# Designing a nanobody against a CheW-like domain

The binder covers a largely β-strand surface of a CheW-like domain-containing protein from Eubacteriales, where nonpolar side chains lie beside acidic ones.

Target sequence: MNSFENAVNATYLIVRCGKQRYGIPLKNVVHVIPVQKIRKAPELPAYVLGKTIHEGASVPVIDLRLRMNVEAAPFDDDTCIVILHVQGENAGLLVDSSEDIRELTKKDKGPEEVSGSGLILCNYLKEGVEIAVLDVKKAIEM

Starting nanobody: DVQLQESGGGLVQAGGSLRLSCAASGSLGRMLMNGWWRQAPGKEREFVARILQGKKIGLADSVKGRFTISIDSAENTLALQMNRLKPEDTAVYYCFAIQQDEYWGQGTQVTVSS

In silico complex, binder last:
Amino acid sequence: MNSFENAVNATYLIVRCGKQRYGIPLKNVVHVIPVQKIRKAPELPAYVLGKTIHEGASVPVIDLRLRMNVEAAPFDDDTCIVILHVQGENAGLLVDSSEDIRELTKKDKGPEEVSGSGLILCNYLKEGVEIAVLDVKKAIEM
Amino acid sequence: DVQLQESGGGLVQAGGSLRLSCAASGSLGRMLMNGWWRQAPGKEREFVARILQGKKIGLADSVKGRFTISIDSAENTLALQMNRLKPEDTAVYYCFAIQQDEYWGQGTQVTVSS
Repeated sequence: MNSFENAVNATYLIVRCGKQRYGIPLKNVVHVIPVQKIRKAPELPAYVLGKTIHEGASVPVIDLRLRMNVEAAPFDDDTCIVILHVQGENAGLLVDSSEDIRELTKKDKGPEEVSGSGLILCNYLKEGVEIAVLDVKKAIEM
Repeated sequence: DVQLQESGGGLVQAGGSLRLSCAASGSLGRMLMNGWWRQAPGKEREFVARILQGKKIGLADSVKGRFTISIDSAENTLALQMNRLKPEDTAVYYCFAIQQDEYWGQGTQVTVSS
């Protein structure tokens, strides 16, 4: 097998916040880690929990549940931080769980509702599950 | 860079068992996903089993209850235990790992005779 099969389809890490599933482009995912110590940074927006140390560097941690105005239940064993690399910058997205890696194609596209959303690029409906593809650059903006 | 090499393929009678192993040159425990795919002659590649973040197991419906996937961290190997094999399981089986890049083995042939 080789990488040309991925050039036909886009591949996403599927995460969950509340009842909503999001697709994060796999090319931007560096690592997925359990919740660890986060040093609060009150000078940053409310959806930024603070900063954490990942591989010797301080990275901001954005709570995606707060960023998207969805329910922010207490952390549990599934809660994790998705470490992203976007345009030379690292940041963490805190999510309720990481659930799968999936290829999504044009035939999986759901109704077009992205025109009113600043953080969602498009929506998919696959096997009865709605997946909202995240604009990761905008999601990690502070 | 991670290199993957499968072993354990072969010929087995229907109803039998086979264990595939995949040795890796890099840490499988640090991969985002580890898994197995297969391809039968004249058919598209199909998903068999995977482990997400070393803990969340997914299996194809066609193998659920018969196949088990695991990682041996001490030996740094990915295993696929295949029980109650059927002729439909005949295929080349590929070991696979993902971080940001995809890493693939060369495949190992499994043939299930009636």

All structures and binding outcomes here are computed, not measured. Numbering runs sequentially along each chain, with no antibody scheme. Mutations are always in the binder, and each variant is compared with the template, the best design so far.

## 1. L52K/E102S

In CDR2, L52 lies against target S98, E99, D100 and I101; E102 in CDR3 has no lasting contact. Is L52K/E102S a predicted gain or loss for binding?

Result: A large loss, with no reliable pose. Lysine may fit leucine's niche poorly despite the nearby acids, though E102S could contribute.

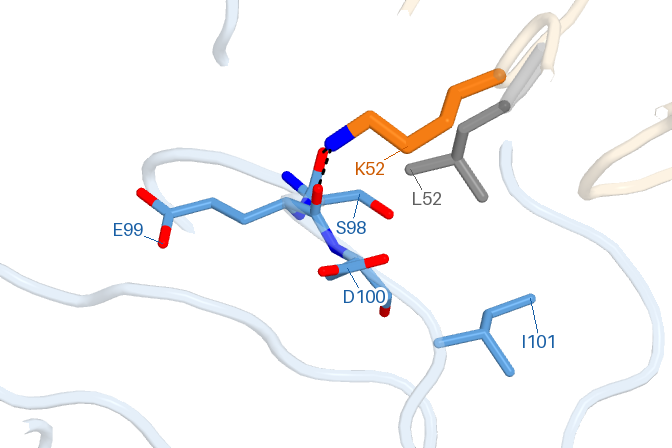
L52K beside target S98 to I101, with the old side chain gray, the new one orange and target residues blue. Each close-up shows one of several predicted models, with close polar atoms joined by dashes; the discussion ignores those that don't recur across predictions.

## 2. R30I/R50N

R30 (CDR1) and R50 (CDR2) form salt bridges with target E55 and D100, respectively. Does R30I/R50N leave predicted binding unchanged?

Result: No, it drops sharply, and the pose is uncertain. Neither replacement is charged, so losing one or both bridges is the likely cause.

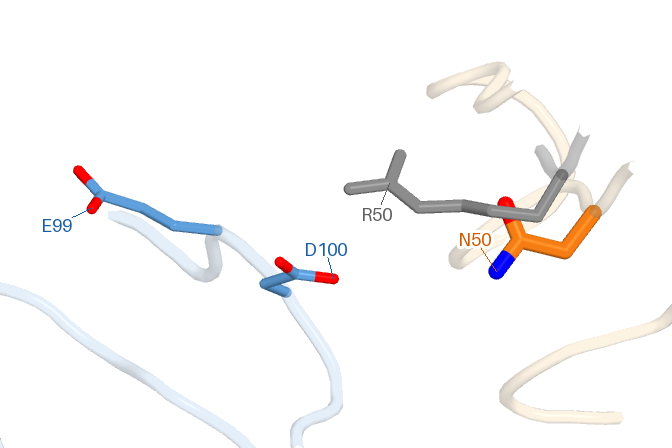
R50N with target E99 and D100.

## 3. L32K

L32 in CDR1 nestles against target V29, V32 and I101. Going by the prediction, would you keep L32K or drop it?

Result: Drop it; modelled binding suffers badly, and no dependable pose emerges. This lone mutation probably forces a charge into a hydrophobic patch.

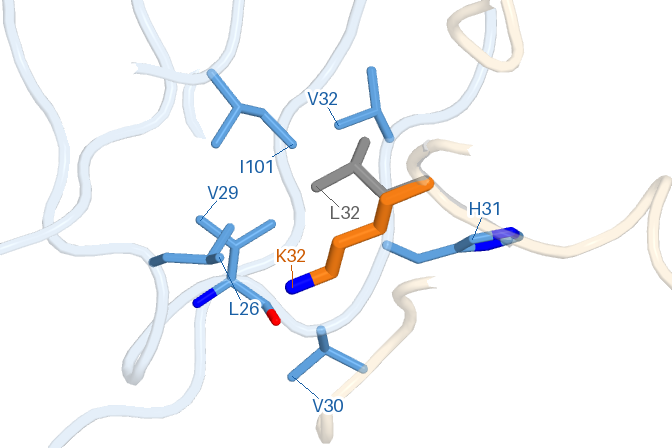
L32K laid onto the template's pose, with target L26, V29 to V32 and I101.

## 4. M33I/E102D

M33 in CDR1 rests on target I101, while E102 has no steady partner. Is M33I/E102D predicted to at least match the template?

Result: No, it falls far short, without a convincing pose. Branched isoleucine may fit poorly here, but its effect cannot be separated from that of E102D.

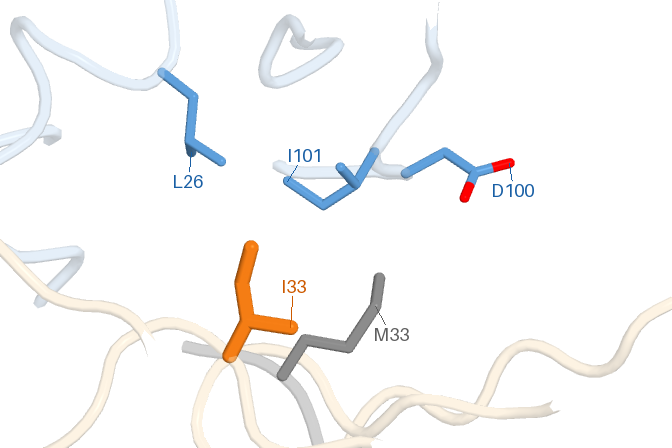
M33I with target L26, D100 and I101.

## 5. K55R/K56Y

In CDR2, K55 grazes target D77, and K56 hydrogen-bonds to the backbone of target S98. Would K55R/K56Y be a computed gain or loss?

Result: A heavy loss, leaving the pose unresolved. Arginine preserves the charge, so the bulky, neutral tyrosine is the likelier suspect.

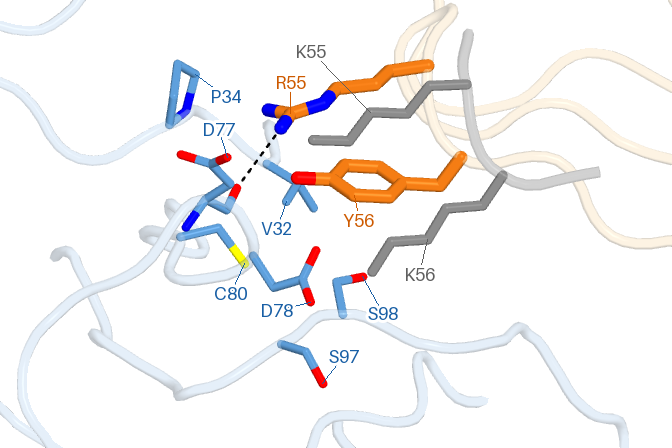
K55R/K56Y near target D77, D78, S97 and S98.

## 6. L32I/I98L

L32 sits on target V29, V32 and I101, and I98 in CDR3 brushes target L26 and I101. Does predicted binding stay the same with L32I/I98L?

Result: No, it falls steeply, and no pose is trustworthy. Both mutations only move a branch point, suggesting that shape matters at one or both positions.

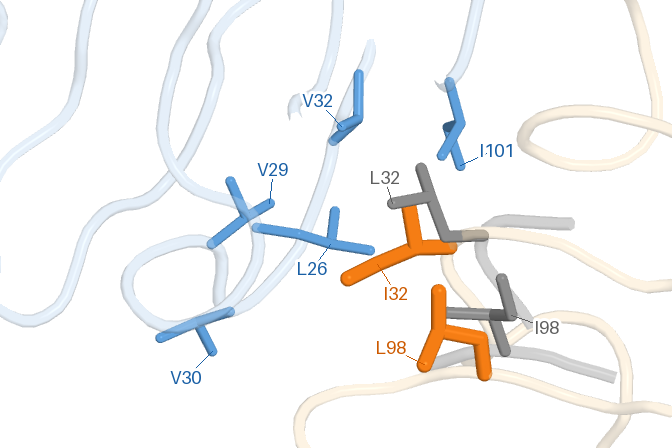
L32I/I98L with target L26, V29, V30, V32 and I101.

## 7. G58K

G58 in CDR2 makes no consistent target contact. Is G58K one to keep or drop?

Result: Keep it; predicted binding improves, and this becomes the template. K58 just reaches target D100, and binder K55 gains a hydrogen bond to the backbone of target D77. Positive charge plausibly suits this acidic neighborhood.

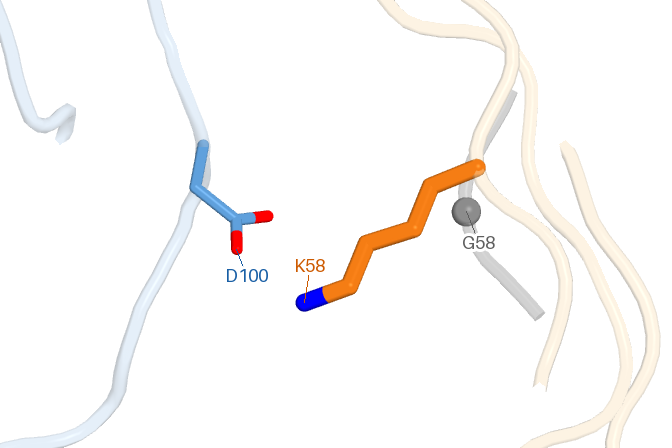
G58K with target D100.

## 8. N34V

N34 in CDR1 has no regular partner on the target. Does N34V at least equal the template in the prediction?

Result: Yes, it roughly matches it, and the template stays. Valine makes no steady contact either, which probably explains the indifference.

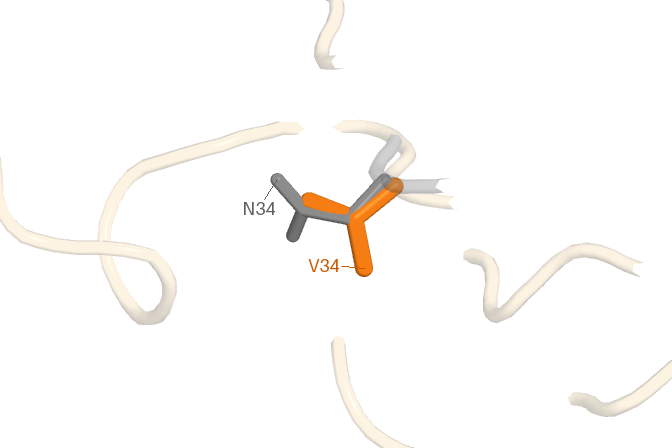
N34V, with no target residue close enough to draw.

## 9. M33H/R50Y

M33 leans on target I101, while R50 pairs with target D100 and hydrogen-bonds to the E99 backbone. Is M33H/R50Y an expected gain or loss?

Result: A loss, and the pose shifts. H33 meets target V32 and hydrogen-bonds to S98; Y50 lies on target I101 and bonds to its backbone. These contacts apparently cannot replace the salt bridges lost from binder positions 30 and 50, or L32's packing on target V29 and V32.

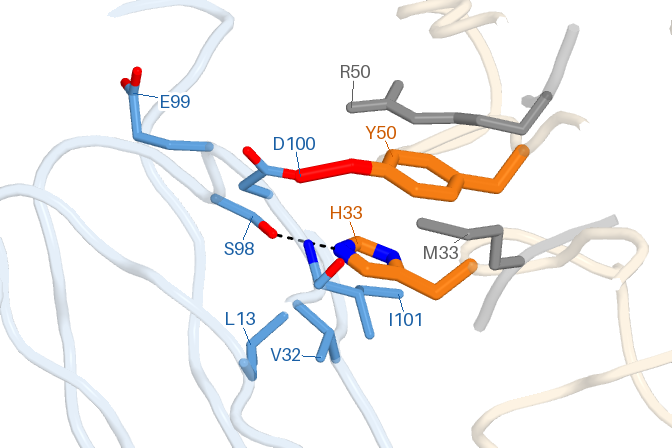
M33H/R50Y with target L13, V32 and S98 to I101.

## 10. L28I/Q53E

L28 in CDR1 has no stable contact; Q53 in CDR2 touches target V32 and hydrogen-bonds to S98. Does L28I/Q53E leave modelled binding unchanged?

Result: No, it goes up, giving a new template. I28 remains without a partner, and E53 keeps glutamine's contacts. Binder K56 gains a hydrogen bond to target S98 but loses a salt bridge with D78, and other CDR2 contacts lapse. The contacts do not explain the gain.

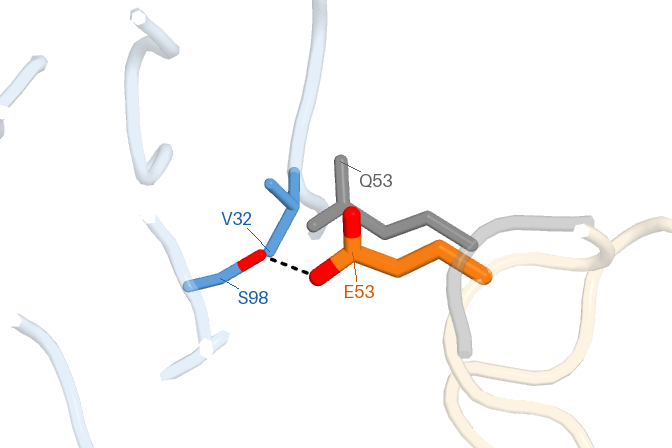
Q53E with target V32 and S98.

## 11. E53V

E53 contacts target V32 and hydrogen-bonds to S98. Would you keep E53V or drop it?

Result: Either way; predicted binding hardly shifts, so the template stands. Valine still meets target V32. Binder positions 53 and 56 each lose a hydrogen bond to target S98, while R30, L32 and L52 add packing. Position 53 seems to need neither charge nor hydrogen bonding.

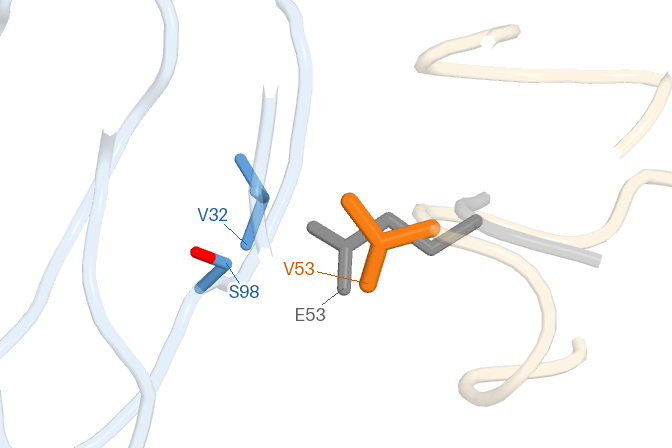
E53V with target V32 and S98.

## 12. M33E/E53A

M33 lies on target I101, and E53 engages target V32 and S98. Is M33E/E53A computed to be at least as good as the template?

Result: Yes, it surpasses it and becomes the template. A53 still touches target V32, while E33 sits near target D100, a normally unfavorable pairing of like charges. The pose shifts: the binder's G29 backbone hydrogen-bonds to target H31, and R30 meets H31 and bonds to the target's V30 backbone. These CDR1 contacts may outweigh L32 leaving target I101 and K56 leaving S98. Neither mutation can be credited alone.

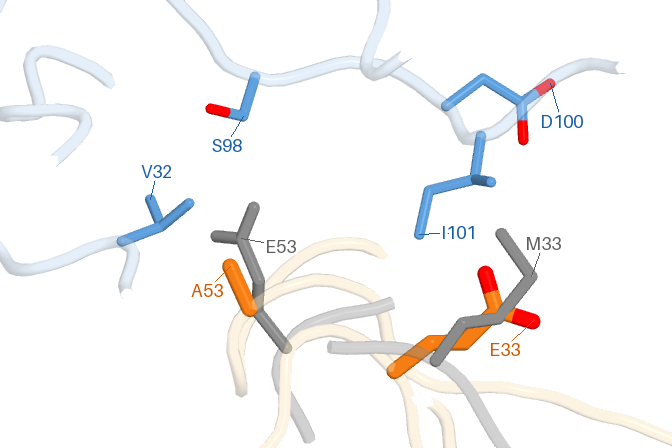
M33E/E53A with target V32, S98, D100 and I101.

## 13. G29T/L52N

G29's backbone hydrogen-bonds to target H31, and L52 covers target S98 to I101. Would G29T/L52N be a predicted gain or loss?

Result: A loss. T29 only skims target H31, and N52 trades broad packing for a hydrogen bond to the target's E99 backbone. Either change could be responsible.

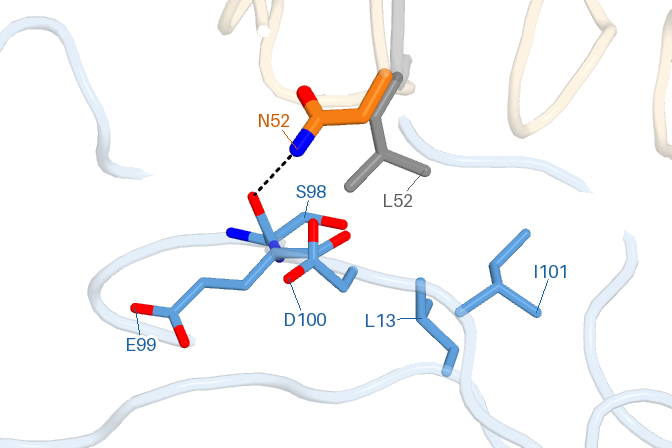
L52N with target L13 and S98 to I101.

## 14. K58I/Q99R

K58 now forms a salt bridge with target D100, and Q99 in CDR3 hydrogen-bonds to the target's V30 backbone. Is computed binding unchanged by K58I/Q99R?

Result: No, it declines greatly. I58 has no steady contact, and R99 merely grazes target L26. Losing these polar anchors probably accounts for the decline.

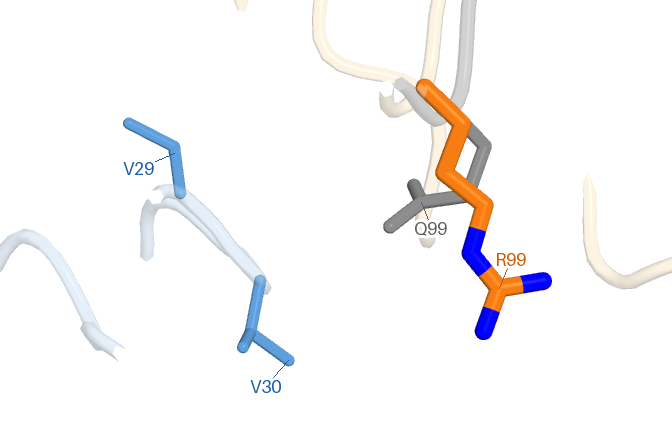
Q99R with target V29 and V30.

## 15. G29V/E33R

G29 bonds through its backbone to target H31, and E33 sits near the like-charged target D100. Would you keep or drop G29V/E33R?

Result: Drop it; predicted binding suffers greatly. R33 forms a salt bridge with target D100 and rests on I101, but V29 scarcely reaches target H31, and R30 loses its bond to the target's V30 backbone. As with threonine, a side chain at position 29 may disturb CDR1, though E33R could also be costly.

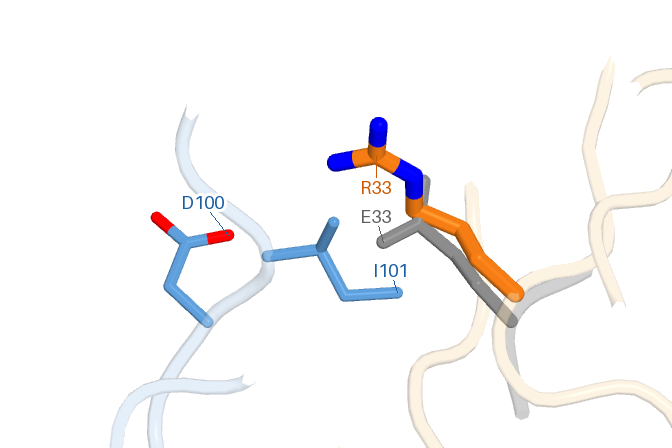
E33R with target D100 and I101.

## 16. L52T/Q99W

L52 spans target S98 to I101, and Q99 bonds to the target's V30 backbone. Is L52T/Q99W expected to at least match the template?

Result: No, it falls far below, with no credible pose. Threonine may be too small to replace leucine, and tryptophan too bulky to replace glutamine.

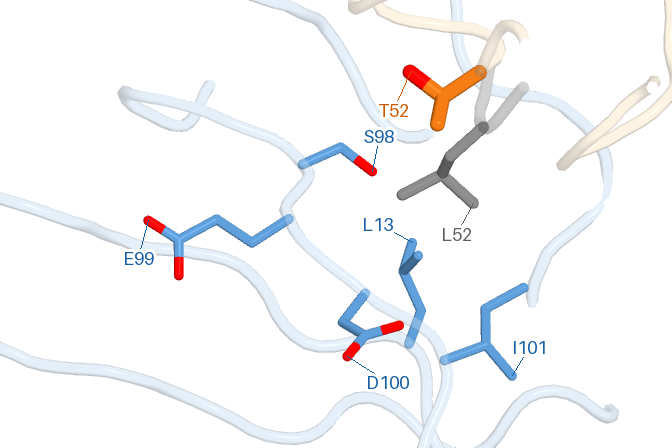
L52T with target L13 and S98 to I101.

## The best design and what the target wants

Variant 12 is best overall, carrying L28I, M33E, Q53A and G58K. Its modelled interface is confident, and its predicted binding is far better than the starting nanobody's.

Final sequence: DVQLQESGGGLVQAGGSLRLSCAASGSIGRMLENGWWRQAPGKEREFVARILAGKKIKLADSVKGRFTISIDSAENTLALQMNRLKPEDTAVYYCFAIQQDEYWGQGTQVTVSS

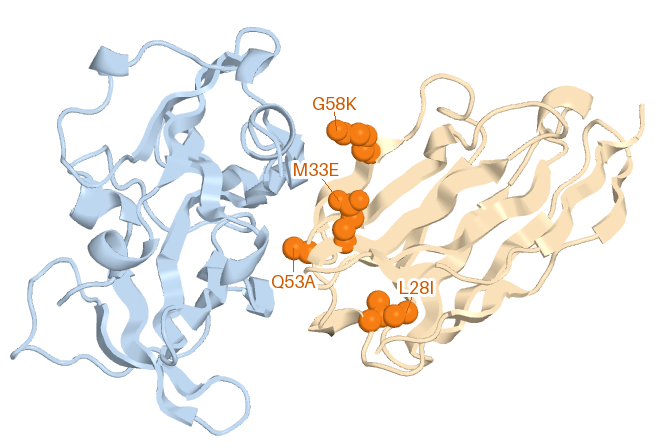
The final complex, with the target pale blue, the binder pale orange and side chains that differ from the start as orange spheres.

The predictions favor leucine at binder position 32, against target L26, V29 and H31, and at 52, across target S98 to I101. They favor positive charges facing the target's acids: R30 at E55, and R50 and K58 at D100. In the model, G29 bonds to target H31, K55 and K56 bond to target D77 and S97, and Q99 and Q100 bond to the target backbone at K27, V29 and V30.

Binder position 53 accepts varied side chains against target V32, and 34 tolerates valine. Position 33 remains unresolved, since it never changes alone.

The predictions argue against lysine at 32 and, from paired mutations only, against polar residues at 52, side chains at 29, bulky replacements at 56 or 99, and removing the salt bridges.